# A helical minibinder against D,D-heptose 1,7-bisphosphate phosphatase

The binder covers a surface formed mainly by the C-terminal stretch of D,D-heptose 1,7-bisphosphate phosphatase from *Candidatus* Borkfalkia ceftriaxoniphila. There, a helix and a strand present a nonpolar patch beside a loop with acidic side chains and accessible backbone.

Target sequence: MYFREPTVIRCVFFDRDGTLGTLDDVRYPQTFRLFPDAKKTIDALKARGMFVFIASNQSCVARGTDGGYDFAREFSLLGADDWFICPHDKKDGCACRKPKTGLLDEAVRKYGLIRRECAMVGDRETDIECGRAAGMFTVLLDDSGAKLTEADVSVRSLSELLYLL

Starting binder, 90 residues: MSEEALEALRELYERAKSLSPKVRREARRELRRVERAFASGGSDISEEEFRQFFQRLLLLISEAKKAARRERAARRSGSSGGRFRRRRRR

The two are predicted to dock like this:
Amino acid sequence: MYFREPTVIRCVFFDRDGTLGTLDDVRYPQTFRLFPDAKKTIDALKARGMFVFIASNQSCVARGTDGGYDFAREFSLLGADDWFICPHDKKDGCACRKPKTGLLDEAVRKYGLIRRECAMVGDRETDIECGRAAGMFTVLLDDSGAKLTEADVSVRSLSELLYLL
Amino acid sequence: MSEEALEALRELYERAKSLSPKVRREARRELRRVERAFASGGSDISEEEFRQFFQRLLLLISEAKKAARRERAARRSGSSGGRFRRRRRR
């Protein structure tokens, strides 16, 4: 297992909260601040010909705390090719809230993706569980280097992805 | 390939070398191959080949950490499954 061949990745899914930036308060999406390397990382991946998508749980929508926040504008300015957002609360029982695979499945269907050529990048094990269940390569973002994970690999920063993908 | 990329690989080697002798040997072999190519001006290794080496090292580190975690969990399960050695014999 330690000697498996590297995976060729053509499509990357990013979680938003904790992966592309930090939030002061998860209830309020406007408190989000990008990591300094997020934009340049996305730009570099796109320059290599990859699709870059966002797949995010945003329960603030169901809870009514989002204030009509324009996620589409944020993700478009960030350079994402498309985005897939679960607006539900956990108790709503939807098919799209991670770790369920509905967001990733929709993208696969819409763009005709090959799952093993996709990567899911997130900072939580729910992102990893989601990506694994979707048949994708999984990357945990963990700046501490100490989190326990079932991800295929861990990176300490978004910029480290550029040496990997 | 930039000096920043090479330094990133060296840092990755530092993370790998403490995991086990086998992991250290594999990681060092990959690092030395890249260092030789960099010393010759980078013409012997493409950016894609560099990324393949980097991914291989990350996979090696990840699998070694998972194996160690599973080994610790197995020992803890066997130890805590009715063993209380410390409270004995004092």

Every structure described here, and every gain, loss or lack of effect, is a computational estimate rather than a measurement. Each mutant is built on the best design so far, and its changes are carried forward only if it ranks higher.

## p.Lys66Arg, p.Arg69Lys and p.Gly81Ala

In binder helix 3, Lys66 and Arg69 hydrogen-bond to the target loop's backbone, and Arg69 forms a salt bridge with target Glu150. Binder Gly81, in a loop, has no steady partner.

The mutant ranks lower. Arg66 still bonds to backbone, while Lys69 pairs with target Glu125 instead. Farther away, binder Phe54 leaves target Leu164, so these conservative changes may unsettle the helix's fit.

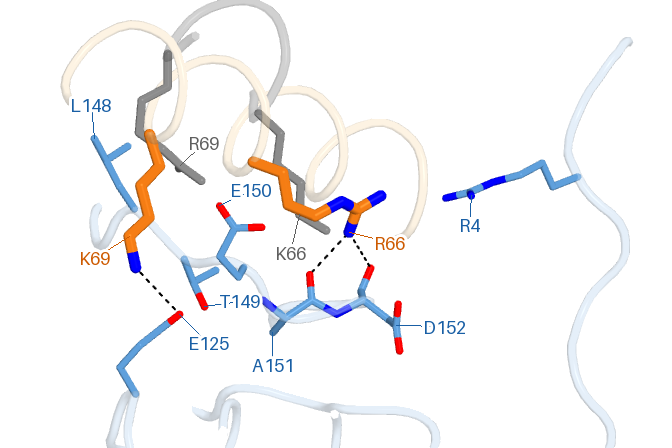
Changes p.Lys66Arg and p.Arg69Lys, with old side chains gray, new ones orange, and target residues including Glu125, Glu150 and Asp152 blue. These views use one predicted model apiece and draw its polar contacts as dashes; only those that persist from model to model count as bonds in the text.

## p.Glu4Leu, p.Lys22His and p.Phe50Leu

Binder Phe50, in helix 3, rests against target Tyr163, which Glu4 of helix 1 only grazes. Lys22, in helix 2, makes no lasting contact.

Predicted binding diminishes sharply. None of the new residues engages the target, and the binder shifts. Losing an aromatic partner for Tyr163 is a plausible cause, though that change is not isolated.

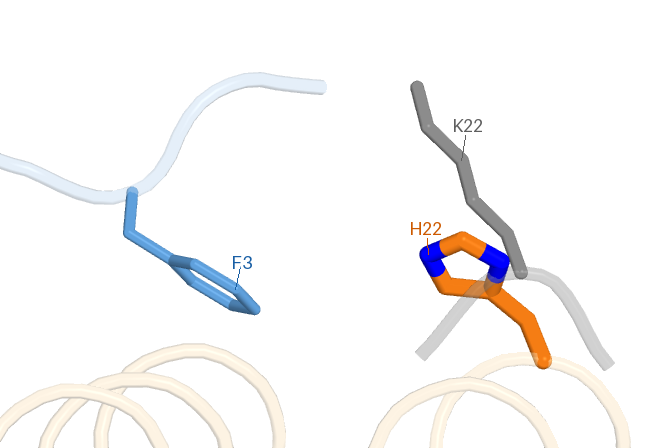
The p.Lys22His change, shown with target Phe3.

## p.Glu4Ile, p.Glu26Phe and p.Gln52Val

Binder Glu4 skims target Tyr163, while Glu26 (helix 2) and Gln52 (helix 3) meet target Phe3 and Pro6, respectively.

This mutant comes out far behind in the prediction. Ile4 and Phe26 keep their predecessors' partners, but Val52 scarcely reaches Pro6. Beta-branched isoleucine and valine suit helices less well than the residues they replace, which may contribute.

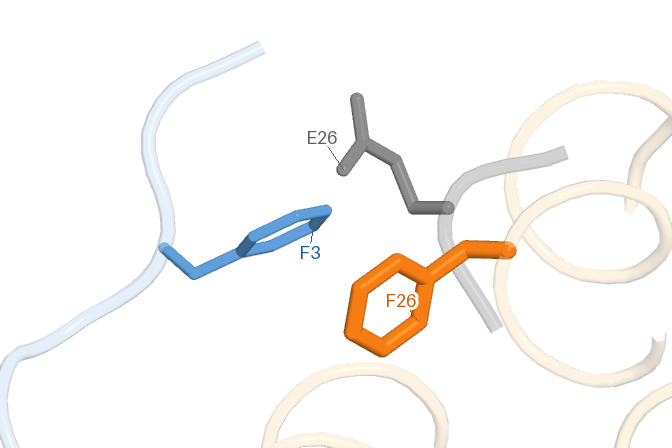
The p.Glu26Phe change beside target Phe3.

## p.Gln55Arg, p.Glu63Ala and p.Lys66Arg

In binder helix 3, Gln55 touches target Pro6 and Leu164 and hydrogen-bonds to the Thr7 backbone. Binder Glu63 is unengaged, and Lys66 holds the acidic loop.

The mutant is predicted to bind more weakly. Arg55 bonds to the backbone of target Leu164, Ala63 meets target Phe3, and Arg66 stays on the loop. The binder moves and its Arg51 loses target Leu164 and Leu165, perhaps outweighing the gains.

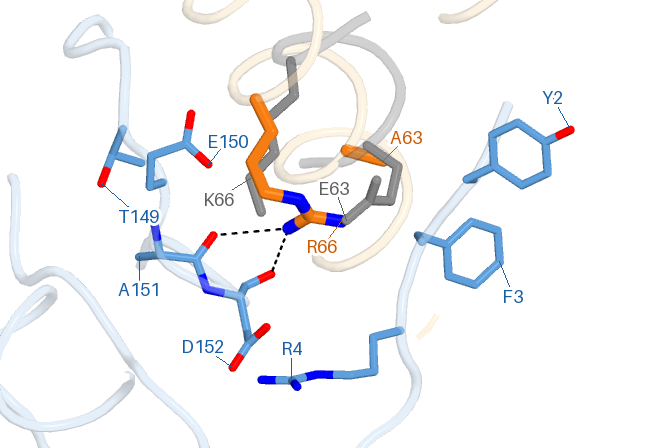
Changes p.Lys66Arg and p.Glu63Ala with target Phe3, Glu150 and Asp152.

## p.Arg56Glu, p.Ala64Met and p.Arg69Ser

Along binder helix 3, Arg56 lies against target Pro6, Ala64 has no partner, and Arg69 pairs with target Glu150.

The result ranks much lower. In a shifted pose, Glu56 meets target Met1 and Met64 remains unengaged. Ser69 hydrogen-bonds to Glu150, probably a poor substitute for a positive charge beside this acidic loop.

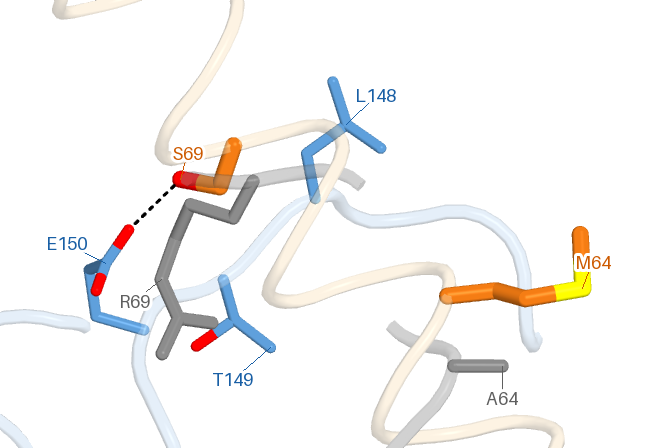
Changes p.Arg69Ser and p.Ala64Met with target Leu148, Thr149 and Glu150, the old binder superposed on the new pose.

## p.Arg51Trp, p.Gln55Phe and p.Lys66Arg

Binder Arg51, in helix 3, contacts target Arg48 and Tyr163 through Leu165. Binder Gln55 shares Leu164, while Lys66 sits on the acidic loop.

The mutant falls far behind in the prediction. It cannot be placed reliably, so its contacts are unknown. Two bulky aromatics one turn apart might crowd this edge of the interface.

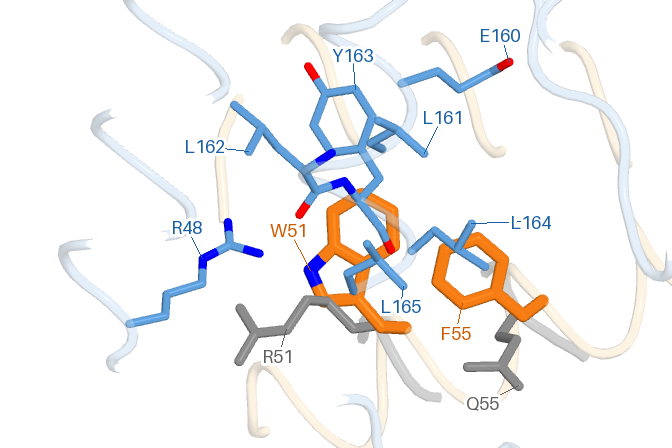
Changes p.Gln55Phe and p.Arg51Trp, overlaid on the earlier pose, with target Arg48, Tyr163 and Leu164.

## p.Ala5Gln, p.Ser62Gly and p.Arg69Lys

Binder Ala5, in helix 1, touches target Tyr163. In helix 3, Ser62 hydrogen-bonds to the backbone of target Ala151 and Asp152, and Arg69 pairs with Glu150.

Together, these changes are predicted to boost binding and are carried forward. Gln5 and Gly62 make only glancing contact, while Lys69 lies along target Leu148 through Glu150. Binder Lys66 gains a salt bridge to target Asp152, and binder Ala68 reaches Leu148. Glycine may let the helix settle against the loop, although no single change can take the credit.

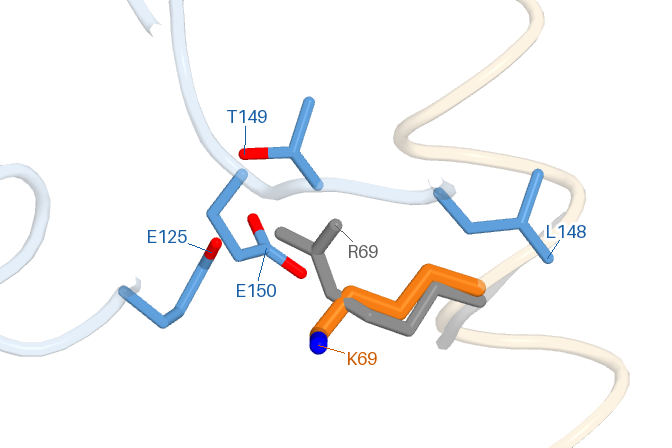
The p.Arg69Lys change with target Glu125, Leu148 and Glu150, the old binder superposed on the new pose.

## p.Val34Met, p.Gln52Val and p.Leu58Lys

Binder Leu58, in helix 3, nestles against target Val153 and Leu164. Gln52 contacts target Pro6 in the starting design, and Val34 of helix 2 has no steady partner.

Much weaker binding is predicted. Met34 stays unengaged, and Val52 touches target Arg4 and Pro6. Lys58 bonds to target Glu160 and the Ser154 backbone but leaves Val153, while binder Arg15 loses its bridge to Glu160. The polar contacts apparently cannot repay the lost nonpolar packing.

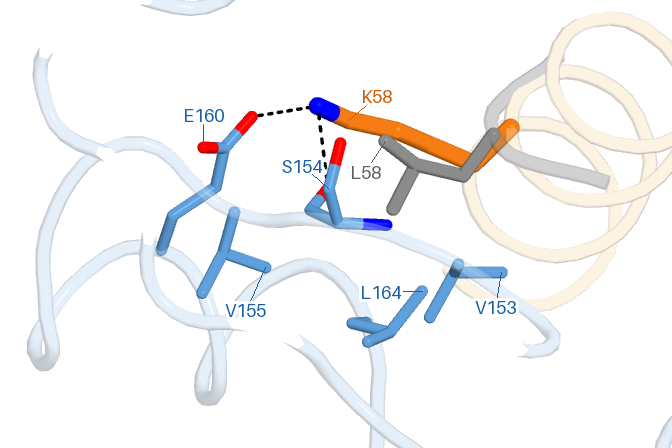
The p.Leu58Lys change among target Val153, Ser154, Glu160 and Leu164.

## p.Gln55Arg, p.Lys66Arg and p.Ala68Leu

On binder helix 3, Gln55 touches target Pro6 and Leu164, Lys66 pairs with target Asp152, and Ala68 meets target Leu148.

This mutant ranks higher and becomes the best design so far. Arg55 only brushes the target, Arg66 touches Glu150 without the Asp152 bridge, and Leu68 rests on Leu148. Since both arginines appeared together in a lower-ranked mutant, the larger nonpolar side chain at 68 is the likeliest contributor, though the backgrounds differ.

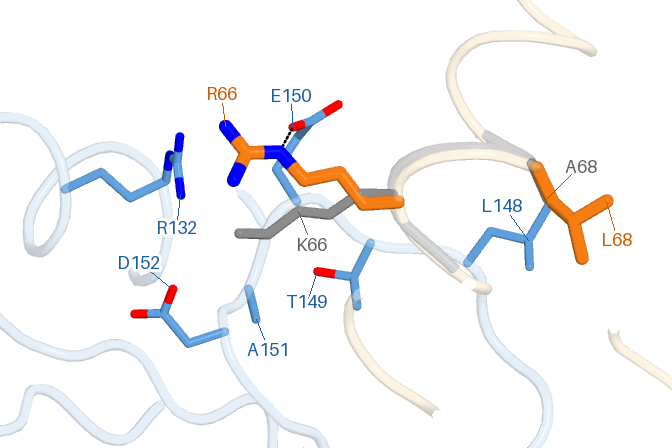
Changes p.Lys66Arg and p.Ala68Leu with target Arg132, Leu148 and Glu150.

## p.Gln5Ile, p.Glu11His and p.Lys69Gln

In binder helix 1, Gln5 grazes target Tyr163 and Glu11 forms a salt bridge with target Arg156. Binder Lys69 lines the acidic loop.

The ranking drops steeply. Ile5 and His11 lose touch with the target, whereas Gln69 keeps the same neighbours without the charge. Weakened electrostatic attraction at 11, 69 or both could explain this.

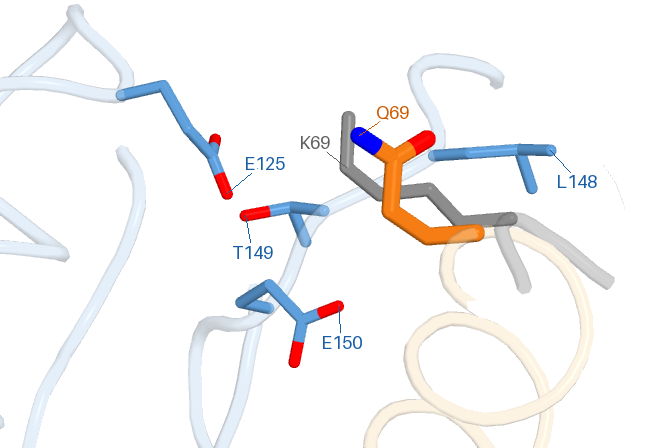
The p.Lys69Gln change with target Glu125, Leu148, Thr149 and Glu150.

## p.Glu7Arg, p.Ala8Ile and p.Arg72Glu

In binder helix 1, Glu7 is unengaged and Ala8 contacts target Tyr163. Arg72, in helix 3, leans on target Leu148.

Predicted binding is essentially unchanged, so the changes are dropped. Arg7 finds no partner, Ile8 keeps Tyr163, and Glu72 only skims Leu148, suggesting some tolerance at these margins.

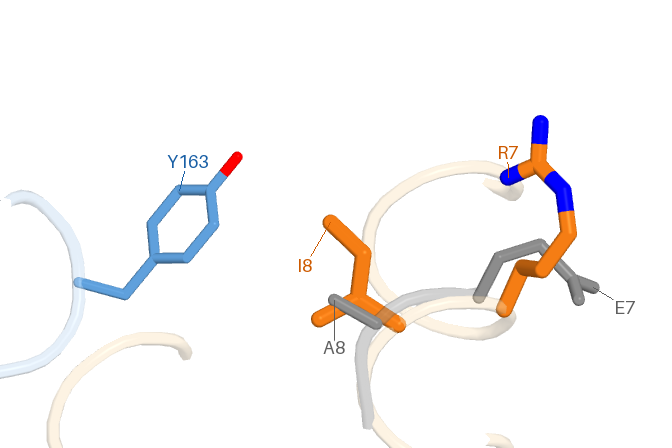
Changes p.Ala8Ile and p.Glu7Arg with target Tyr163.

## p.Lys22Arg, p.Leu57Phe and p.Arg76Lys

Binder Lys22 in helix 2, like Leu57 and Arg76 in helix 3, has no lasting target contact.

The mutant comes out about level and is set aside. The replacements are equally unengaged, which probably explains the neutral result.

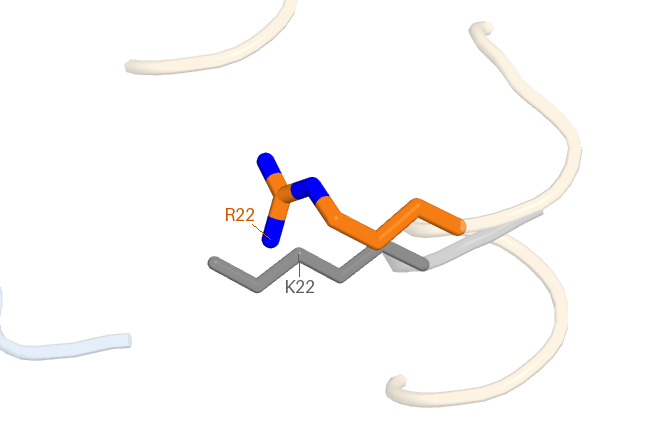
The p.Lys22Arg change, with no target residue near enough to draw.

## p.Glu11Leu, p.Leu58Glu and p.Leu59Arg

Binder Glu11 pairs with target Arg156, while Leu58 and Leu59 of helix 3 together cover target Phe137, Val153 and Leu164.

This combination is predicted to diminish binding greatly. Leu11 cannot form the salt bridge, and Arg59 turns to target Glu5. Glu58 stays on the nonpolar patch, close to the like charge of target Glu160. Repulsion and the cost of burying a charge probably add to the loss.

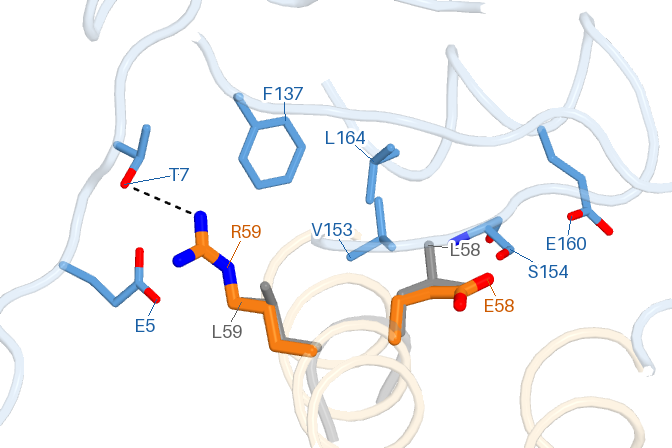
Changes p.Leu58Glu and p.Leu59Arg with target Glu5, Phe137, Val153, Glu160 and Leu164.

## p.Gln5Arg, p.Arg15Gln and p.Leu59Ala

Binder Arg15, in helix 1, pairs with target Glu160 but also adjoins the positive Arg156. Gln5 brushes target Tyr163, and Leu59 covers target Phe137 and Val153.

The ranking hardly moves, and nothing is kept. Arg5, Gln15 and Ala59 contact target Tyr163, Gly145 and Phe3, respectively. Either the old contacts are dispensable or gains offset losses.

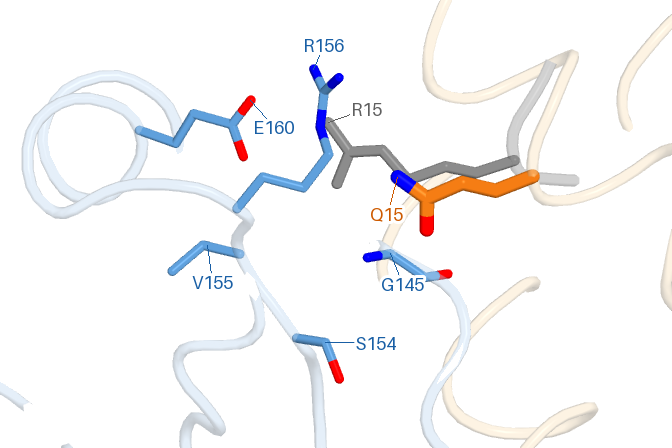
The p.Arg15Gln change with target Gly145, Arg156 and Glu160.

## p.Gly62Tyr, p.Leu68Val and p.Arg70Lys

In binder helix 3, Gly62 lightly touches target Ala151 and Asp152, Leu68 meets target Leu148, and Arg70 pairs with target Glu150.

The mutant is predicted to bind far more weakly. Tyr62 reaches target Val153 and Ser154, but Val68 and Lys70 disengage, and binder Lys65 and Lys69 lose loop contacts. The ring may wedge the helix away, with the shorter side chains compounding the effect.

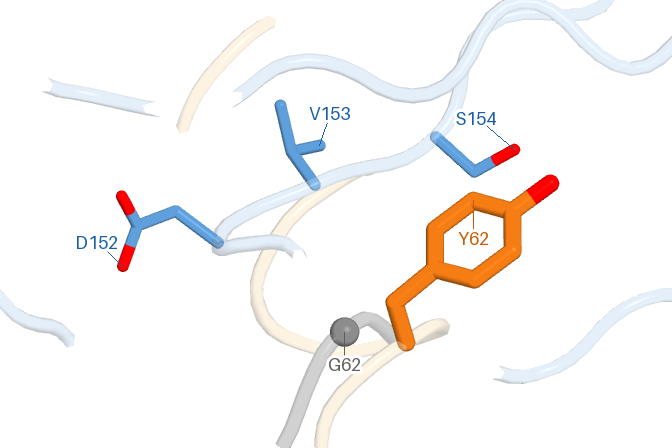
The p.Gly62Tyr change with target Asp152, Val153 and Ser154.

## What this target wants from a binder

The best design overall carries p.Ala5Gln, p.Gln55Arg, p.Ser62Gly, p.Lys66Arg, p.Ala68Leu and p.Arg69Lys. It ranks higher than the start, and its interface is confidently predicted.

Final sequence: MSEEQLEALRELYERAKSLSPKVRREARRELRRVERAFASGGSDISEEEFRQFFRRLLLLIGEAKRALKRERAARRSGSSGGRFRRRRRR

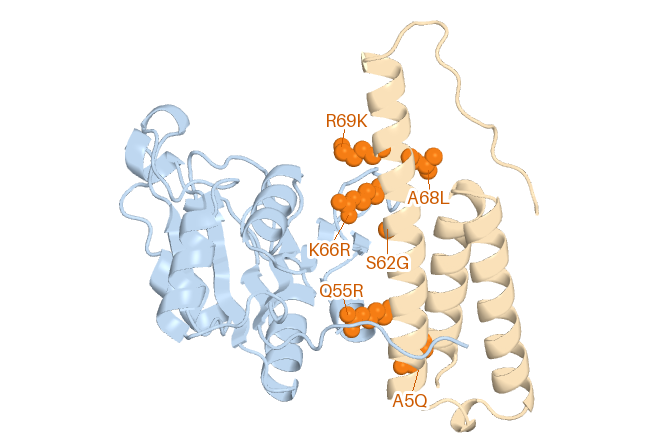
The final complex, with the target pale blue, the binder pale orange, and side chains that differ from the start as orange spheres.

The predictions favor a nonpolar centre, with binder Phe50 and Phe54 against target Tyr163 and binder Leu58 on target Val153 and Leu164. Along the acidic loop, they favor glycine at binder position 62, leucine at 68 facing target Leu148, and positive side chains at 69 and 70 near target Glu150. An acid at binder position 11 complements target Arg156.

They disfavor charge at binder position 58, bulk at 62, neutral residues at 69 and paired aromatics at 51 and 55. Because every mutant combines changes, each preference remains an inference.